Reshaping a minibinder against a Thioclava DUF3140 domain

The starting design is a helical minibinder of 92 residues, and its target is a DUF3140 domain-containing protein from Thioclava.

Target sequence: MTQDEQRDILDDWHDLMNMKPAELEAWLDTEESRSACAMLGQNGQLTALKVLELARLKPTDLTAAEWSKMREITFDIERTLAAGRPADLSQQAAWRYALMNCGHDPLRY

Starting binder sequence: SKDEEKIERAKKKLIKLFRKIKDPALRMIAIKAAKAKNKEELQEVAEKYAGGEEDPIKRRKIYVLIDLVYKMVFGISDEEVKKRLKEAGLID

The predicted pose of the binder on its target:
């Protein structure tokens, strides 16, 4: 992975990760966060825990696997946003909570 | 160079205004467009997000954002950007 690719990943990460670590930790304790995991299949809270781990590391300490995971998470957020907010109100909550389990609250400016 | 510094400041100001866009998808697209390094990258953003967009209203809004990024280089004012964003229904 090139330095240019790493810079792009980091720029995307900083743009998309709009929940502070303490906020994300508090979110993980909610029923809404746990419910979103059930609705999305595999444990989406594991993604949020990985986000917390990655956020504490300096870019110079990141492994190739960690860089790839950061890119994967940011791509998942971008794809989910690009698909758009669901029209069905019950699906809107699942959509927002799935994104929050990735570290992104789409209703925050 | 001083010109590059002016462009970077204009880019940062444009991104601040784009962060006020209410729709999360259009906000994300706008920020990616503002970060394009050249005209080719900007066109790639347009193709990626407008090229497959079936909703003509959303597609038109994407092109408004692309046009604002083009005009950033020519010194568009913050007030004109806000005006165009409001007219397009992207901000209040």
């Amino acid at each position: 992975m090139t330095q240019d690719e790493q810079r792009d990943i980091l720029d995307d990460w900083h743009d998309l990760m709009n929940m502070k670590p303490a906020e994300l930790e508090a979110w993980l304790d909610t029923e809404e966060s746990r419910s979103a995991c059930a609705m999305l299949g595999q444990n989406g809270q594991l993604t949020a825990l990985k986000v917390l781990e990655l956020a504490r590391l300096k870019p110079t300490d990141l492994t190739a696997a960690e860089w790839s995971k950061m890119r994967e998470i940011t791509f998942d957020i971008e794809r989910t946003l690009a698909a758009g907010r669901p029209a069905d109100l019950s699906q809107q909550a699942a959509w927002r909570y799935a994104l929050m389990n990735c570290g992104h609250d789409p209703l925050r400016y | 160079s001083k010109d590059e510094e002016k462009i970077e400041r204009a880019k940062k100001k444009l991104i601040k205004l784009f962060r006020k866009i209410k729709d999360p998808a259009l906000r994300m697209i706008a920020i990616k467009a503002a970060k394009a390094k050249n005209k080719e990258e900007l066109q790639e953003v347009a193709e990626k997000y407008a090229g497959g967009e079936e909703d003509p209203i959303k597609r038109r809004k994407i092109y408004v954002l692309i046009d604002l990024v083009y005009k950033m280089v020519f010194g568009i004012s913050d007030e004109e950007v806000k005006k165009r964003l409001k007219e397009a229904g992207l901000i209040d």

All structures and binding outcomes here come from computer prediction, with none measured at the bench.

The binder rests mainly on its second helix. There M28 lies against target E78, L81 and A82, P24 against target P106, and R27 hydrogen-bonds to the backbone of target P106 and R108. Salt bridges join binder R19 and K35 to target D15, K32 to D12 and E78, and K37 to D8. From the third and fourth helices, Y49 leans on target A82 and K58 hydrogen-bonds to its backbone. Each mutant is compared with the template, the best design up to that point.

Q: What comes of changing R to L at position 27?

A: The mutant underperforms in silico and cannot be placed reliably on the target. Leucine's side chain cannot make hydrogen bonds, so losing arginine's hold on the backbone of target P106 and R108 is a likely cause.

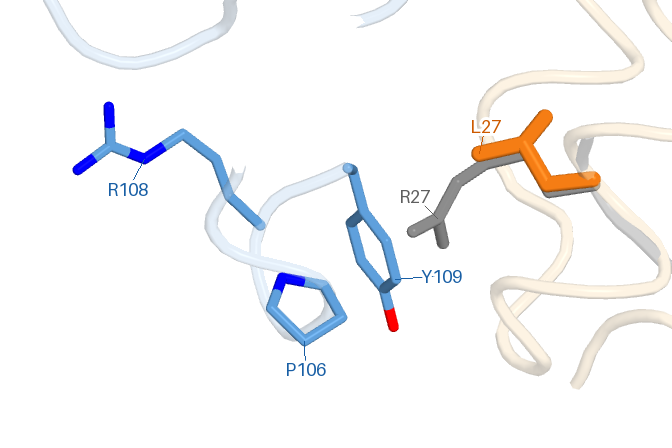
R to L at position 27, overlaid on the template's pose near target P106, R108 and Y109, with the old side chain gray, the new one orange and target residues blue. Dashes in these pictures mark polar contacts in a single prediction; only those that persist from model to model count as bonds in the text.

Q: What about K to I at position 22, in the loop before the second helix?

A: This is a predicted gain, and the mutant becomes the template. Both side chains only graze target Y109, so the contacts do not explain the improvement.

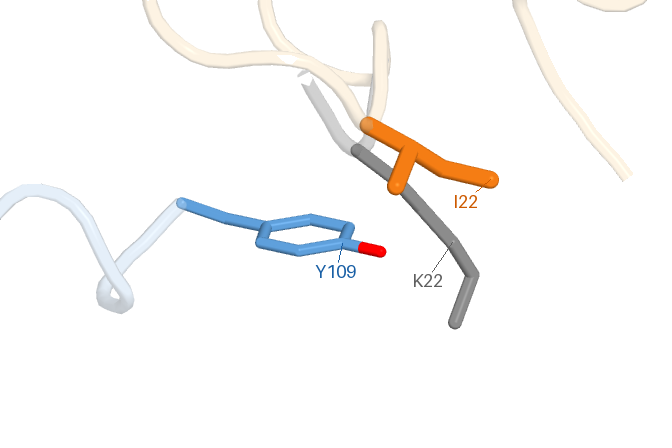
K to I at position 22, beside target Y109.

Q: How does Y to V at position 49 fare?

A: It is far inferior by the score, with no dependable binding pose. Tyrosine reaches from the third helix to target A82, and valine is probably too short to span that distance.

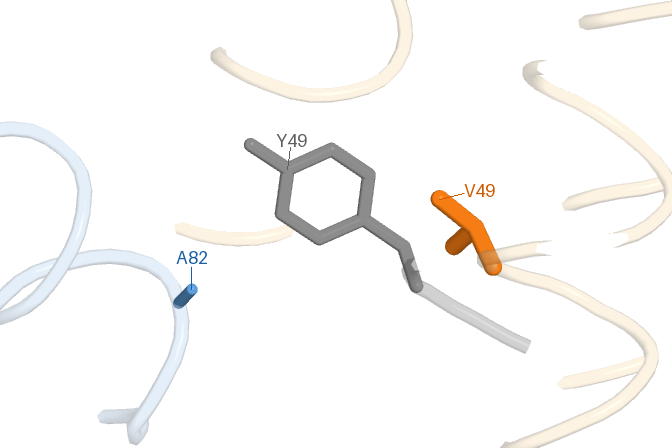
Y to V at position 49, with target A82.

Q: What follows from K to A at position 35?

A: A large predicted loss follows, and the placement becomes uncertain. Alanine cannot replace the salt bridge to target D15, which suggests that positive charge matters opposite this acidic stretch.

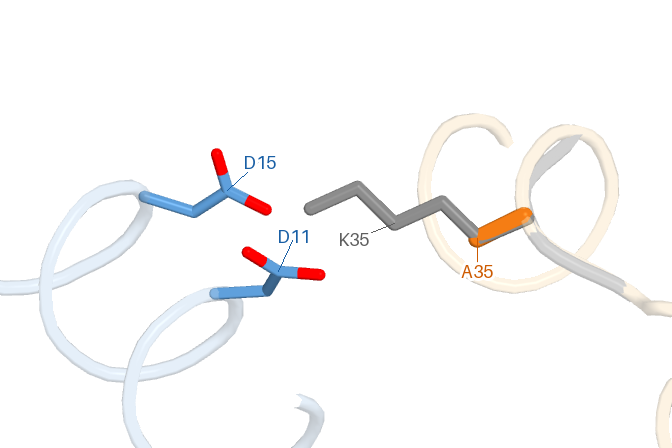
K to A at position 35, overlaid on the template's pose near target D11 and D15.

Q: And K to R at position 58?

A: The mutant is inferior by the score and has no trustworthy pose. The charge is kept, but arginine's broader tip may fit poorly where lysine bonds to the backbone of target A82.

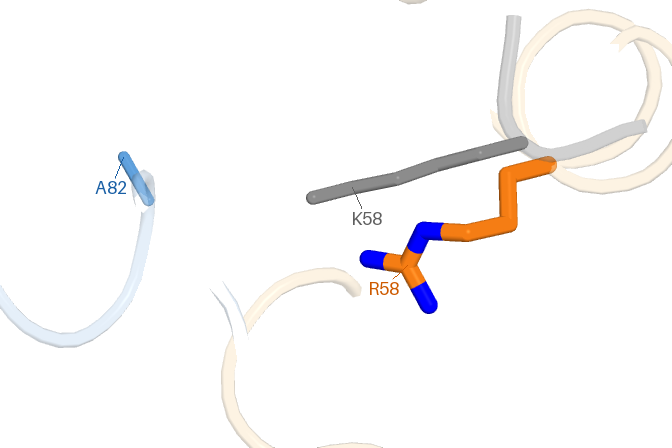
K to R at position 58, with target A82.

Q: What does A to L at position 25 do?

A: It underperforms badly in silico, leaving the pose unresolved. Alanine just brushes target L81 and A82, and leucine may be too bulky for the space, holding the second helix away.

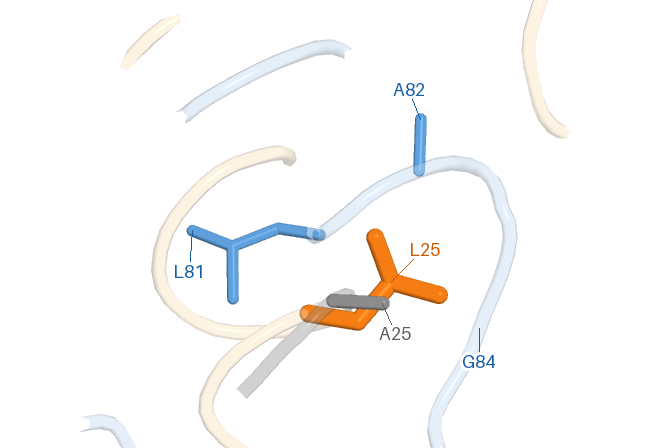
A to L at position 25, near target L81, A82 and G84.

Q: How does I to M at position 22 compare?

A: The two are about level by the score, so isoleucine stays. Methionine makes the same glancing contact with target Y109, and this peripheral site seems to accept either hydrophobic shape.

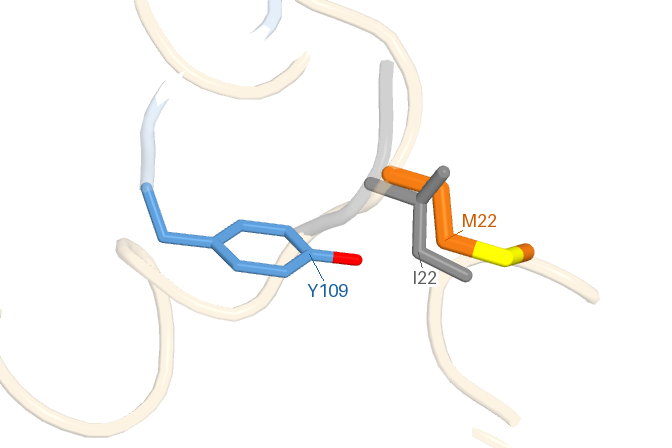
I to M at position 22, beside target Y109.

Q: What happens with R to Y at position 27?

A: The result is a large predicted loss, without a credible pose. Tyrosine can donate a hydrogen bond, but its rigid, neutral ring probably cannot reach the target backbone as a flexible, charged chain does.

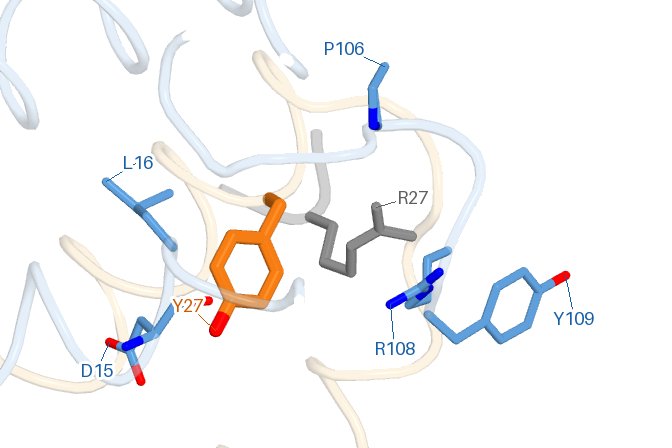
R to Y at position 27, overlaid on the template's pose near target P106, R108 and Y109.

Q: What is the effect of M to Q at position 28?

A: The mutant is far inferior by the score, and its docking is uncertain. Methionine nestles against target E78, L81 and A82. Glutamine is similar in length, but burying its polar amide on this largely nonpolar patch is likely costly.

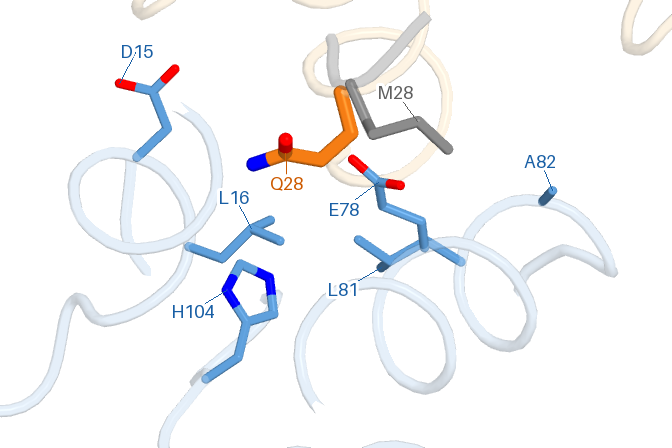
M to Q at position 28, near target E78, L81 and A82.

Q: What about P to R at position 24?

A: It underperforms by a wide margin in silico, and no firm pose emerges. Proline sits against target P106 and suits the start of a helix. A long, charged arginine may disturb both the fit and the local backbone.

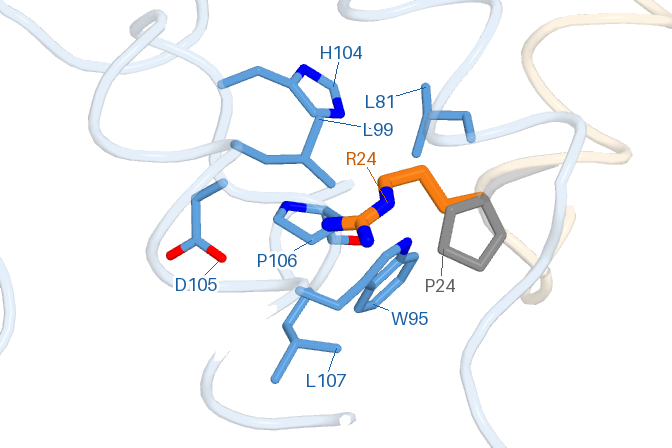
P to R at position 24, overlaid on the template's pose near target L81, W95 and P106.

Q: How does R to K at position 27 turn out?

A: The mutant outperforms the template in silico and replaces it. Where arginine bonded to the backbone of target P106 and R108, lysine bonds to the backbone of Y109 and also lies against that residue. Binder M28 gains contact with Y109 too, while K35 loses its salt bridge to target D15. A slim, flexible, positive side chain appears to suit this end of the target chain.

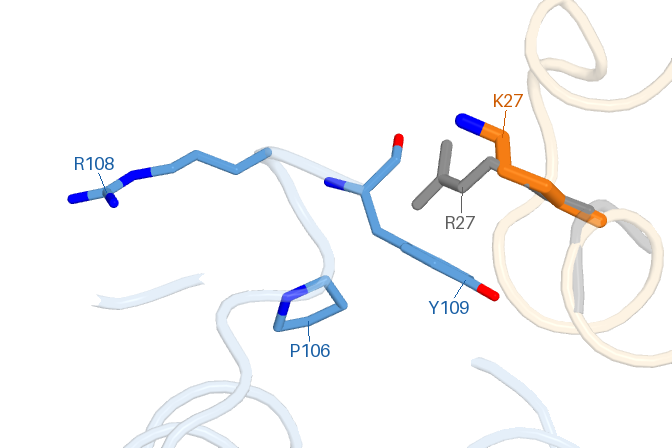
R to K at position 27, with target P106, R108 and Y109.

Q: With K27 in the template, what does K to R at position 58 do?

A: It is again a predicted loss. The hydrogen bond to the backbone of target A82 disappears, and arginine finds no lasting contact in its place. Charge alone seems insufficient here.

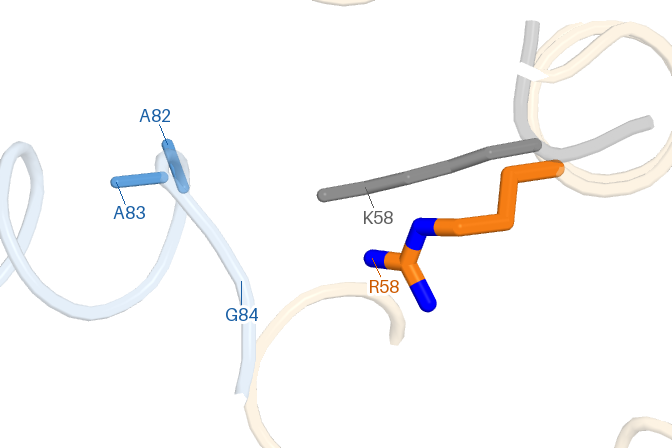
K to R at position 58, near target A82, A83 and G84.

Q: What if P to W at position 24 is paired with Y to H at position 49?

A: The pair is far inferior by the score and lacks a convincing pose. Tryptophan may crowd target P106, and the smaller, more polar histidine may cover target A82 poorly. Neither change can be blamed separately.

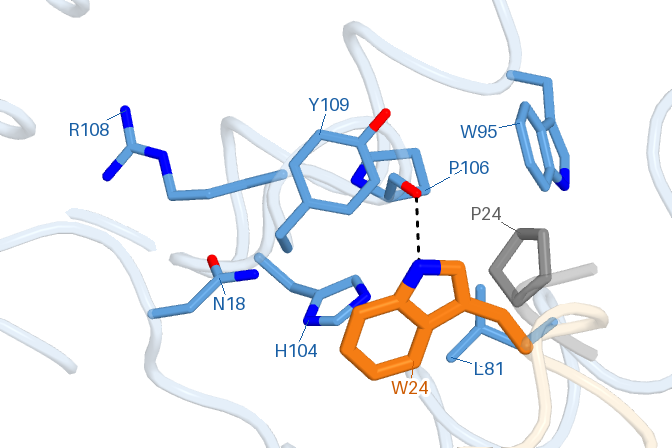
P to W at position 24, near target W95, P106 and Y109.

Q: What about M to P at position 28 with K to G at position 58?

A: Together they bring a large predicted loss and no reliable placement. Proline may distort the second helix where methionine meets target E78, L81, A82 and Y109, while glycine has no side chain to bond to A82. Either or both could be responsible.

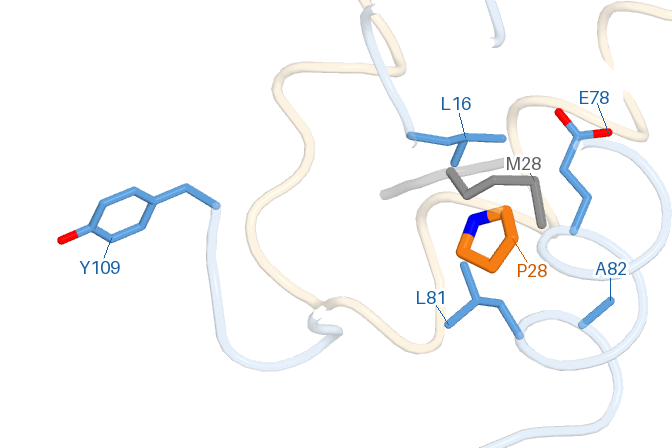
M to P at position 28, near target E78, L81, A82 and Y109.

Q: How does A to G at position 25 fare alongside M to L at position 28?

A: This mutant is far superior by the score and becomes the template. Glycine, like alanine, only skims target L81 and A82. Leucine keeps methionine's contacts with target E78 and L81 but gives up A82 and Y109. Meanwhile, binder I29 now meets A82 and P24 meets Y109. The more compact pair may let the helix settle more snugly, though the credit cannot be divided between them.

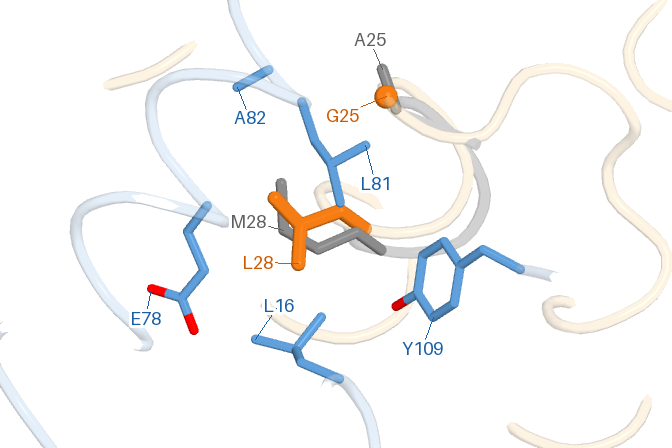
M to L at position 28 and A to G at position 25, near target E78, L81, A82 and Y109.

Q: What comes of R to S at position 19 with K to I at position 27?

A: The mutant underperforms severely in silico, with its pose left in doubt. Serine cannot form the salt bridge to target D15, nor isoleucine the side-chain hydrogen bond to target Y109. Both plausibly contribute, but their effects are not separated.

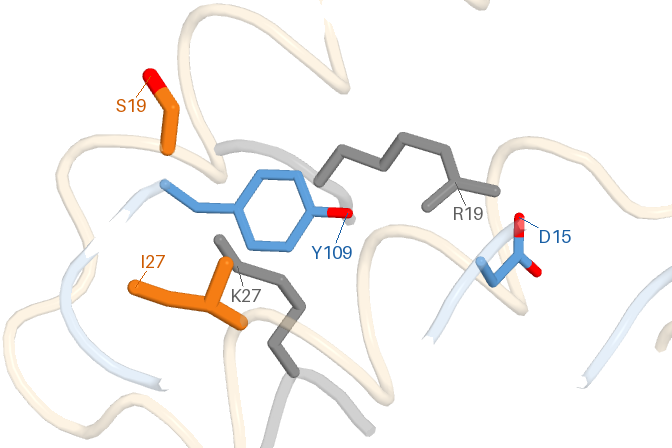
K to I at position 27 and R to S at position 19, with target D15 and Y109.

The best design overall carries I22, G25, K27 and L28. It is far superior to the start by the score, and its interface is predicted with confidence. In it, binder K35 forms salt bridges with target D11 and D12.

Final binder sequence: SKDEEKIERAKKKLIKLFRKIIDPGLKLIAIKAAKAKNKEELQEVAEKYAGGEEDPIKRRKIYVLIDLVYKMVFGISDEEVKKRLKEAGLID

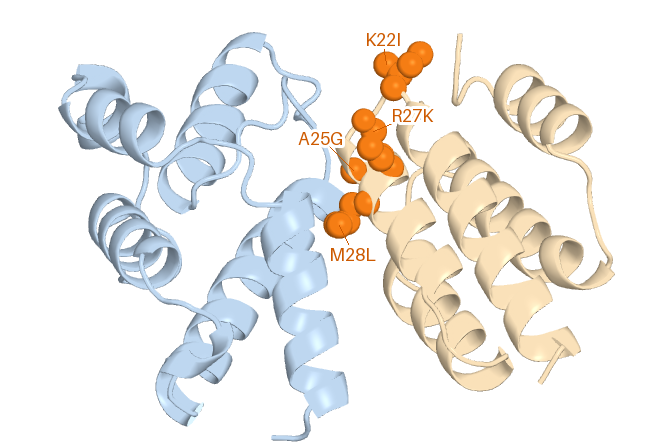
The final complex, with the target pale blue, the binder pale orange and side chains that differ from the start as orange spheres.

Against this target, the predictions favor a closely fitting nonpolar center: binder L28 on target E78 and L81, I29 and Y49 on A82, P24 on P106 and Y109, and a very small residue at 25. Around it they favor positive charges, with binder R19, K32, K35 and K37 facing target D8, D11, D12, D15 and E78, although only K35 is tested alone. Lysine is preferred to arginine for the backbone hydrogen bonds from position 27 to target Y109 and from 58 to A82. Peripheral position 22 accepts isoleucine or methionine. The predictions disfavor bulk at 24 or 25, a polar residue at 28, a short side chain at 49, and loss of the positive charge at 27 or 35.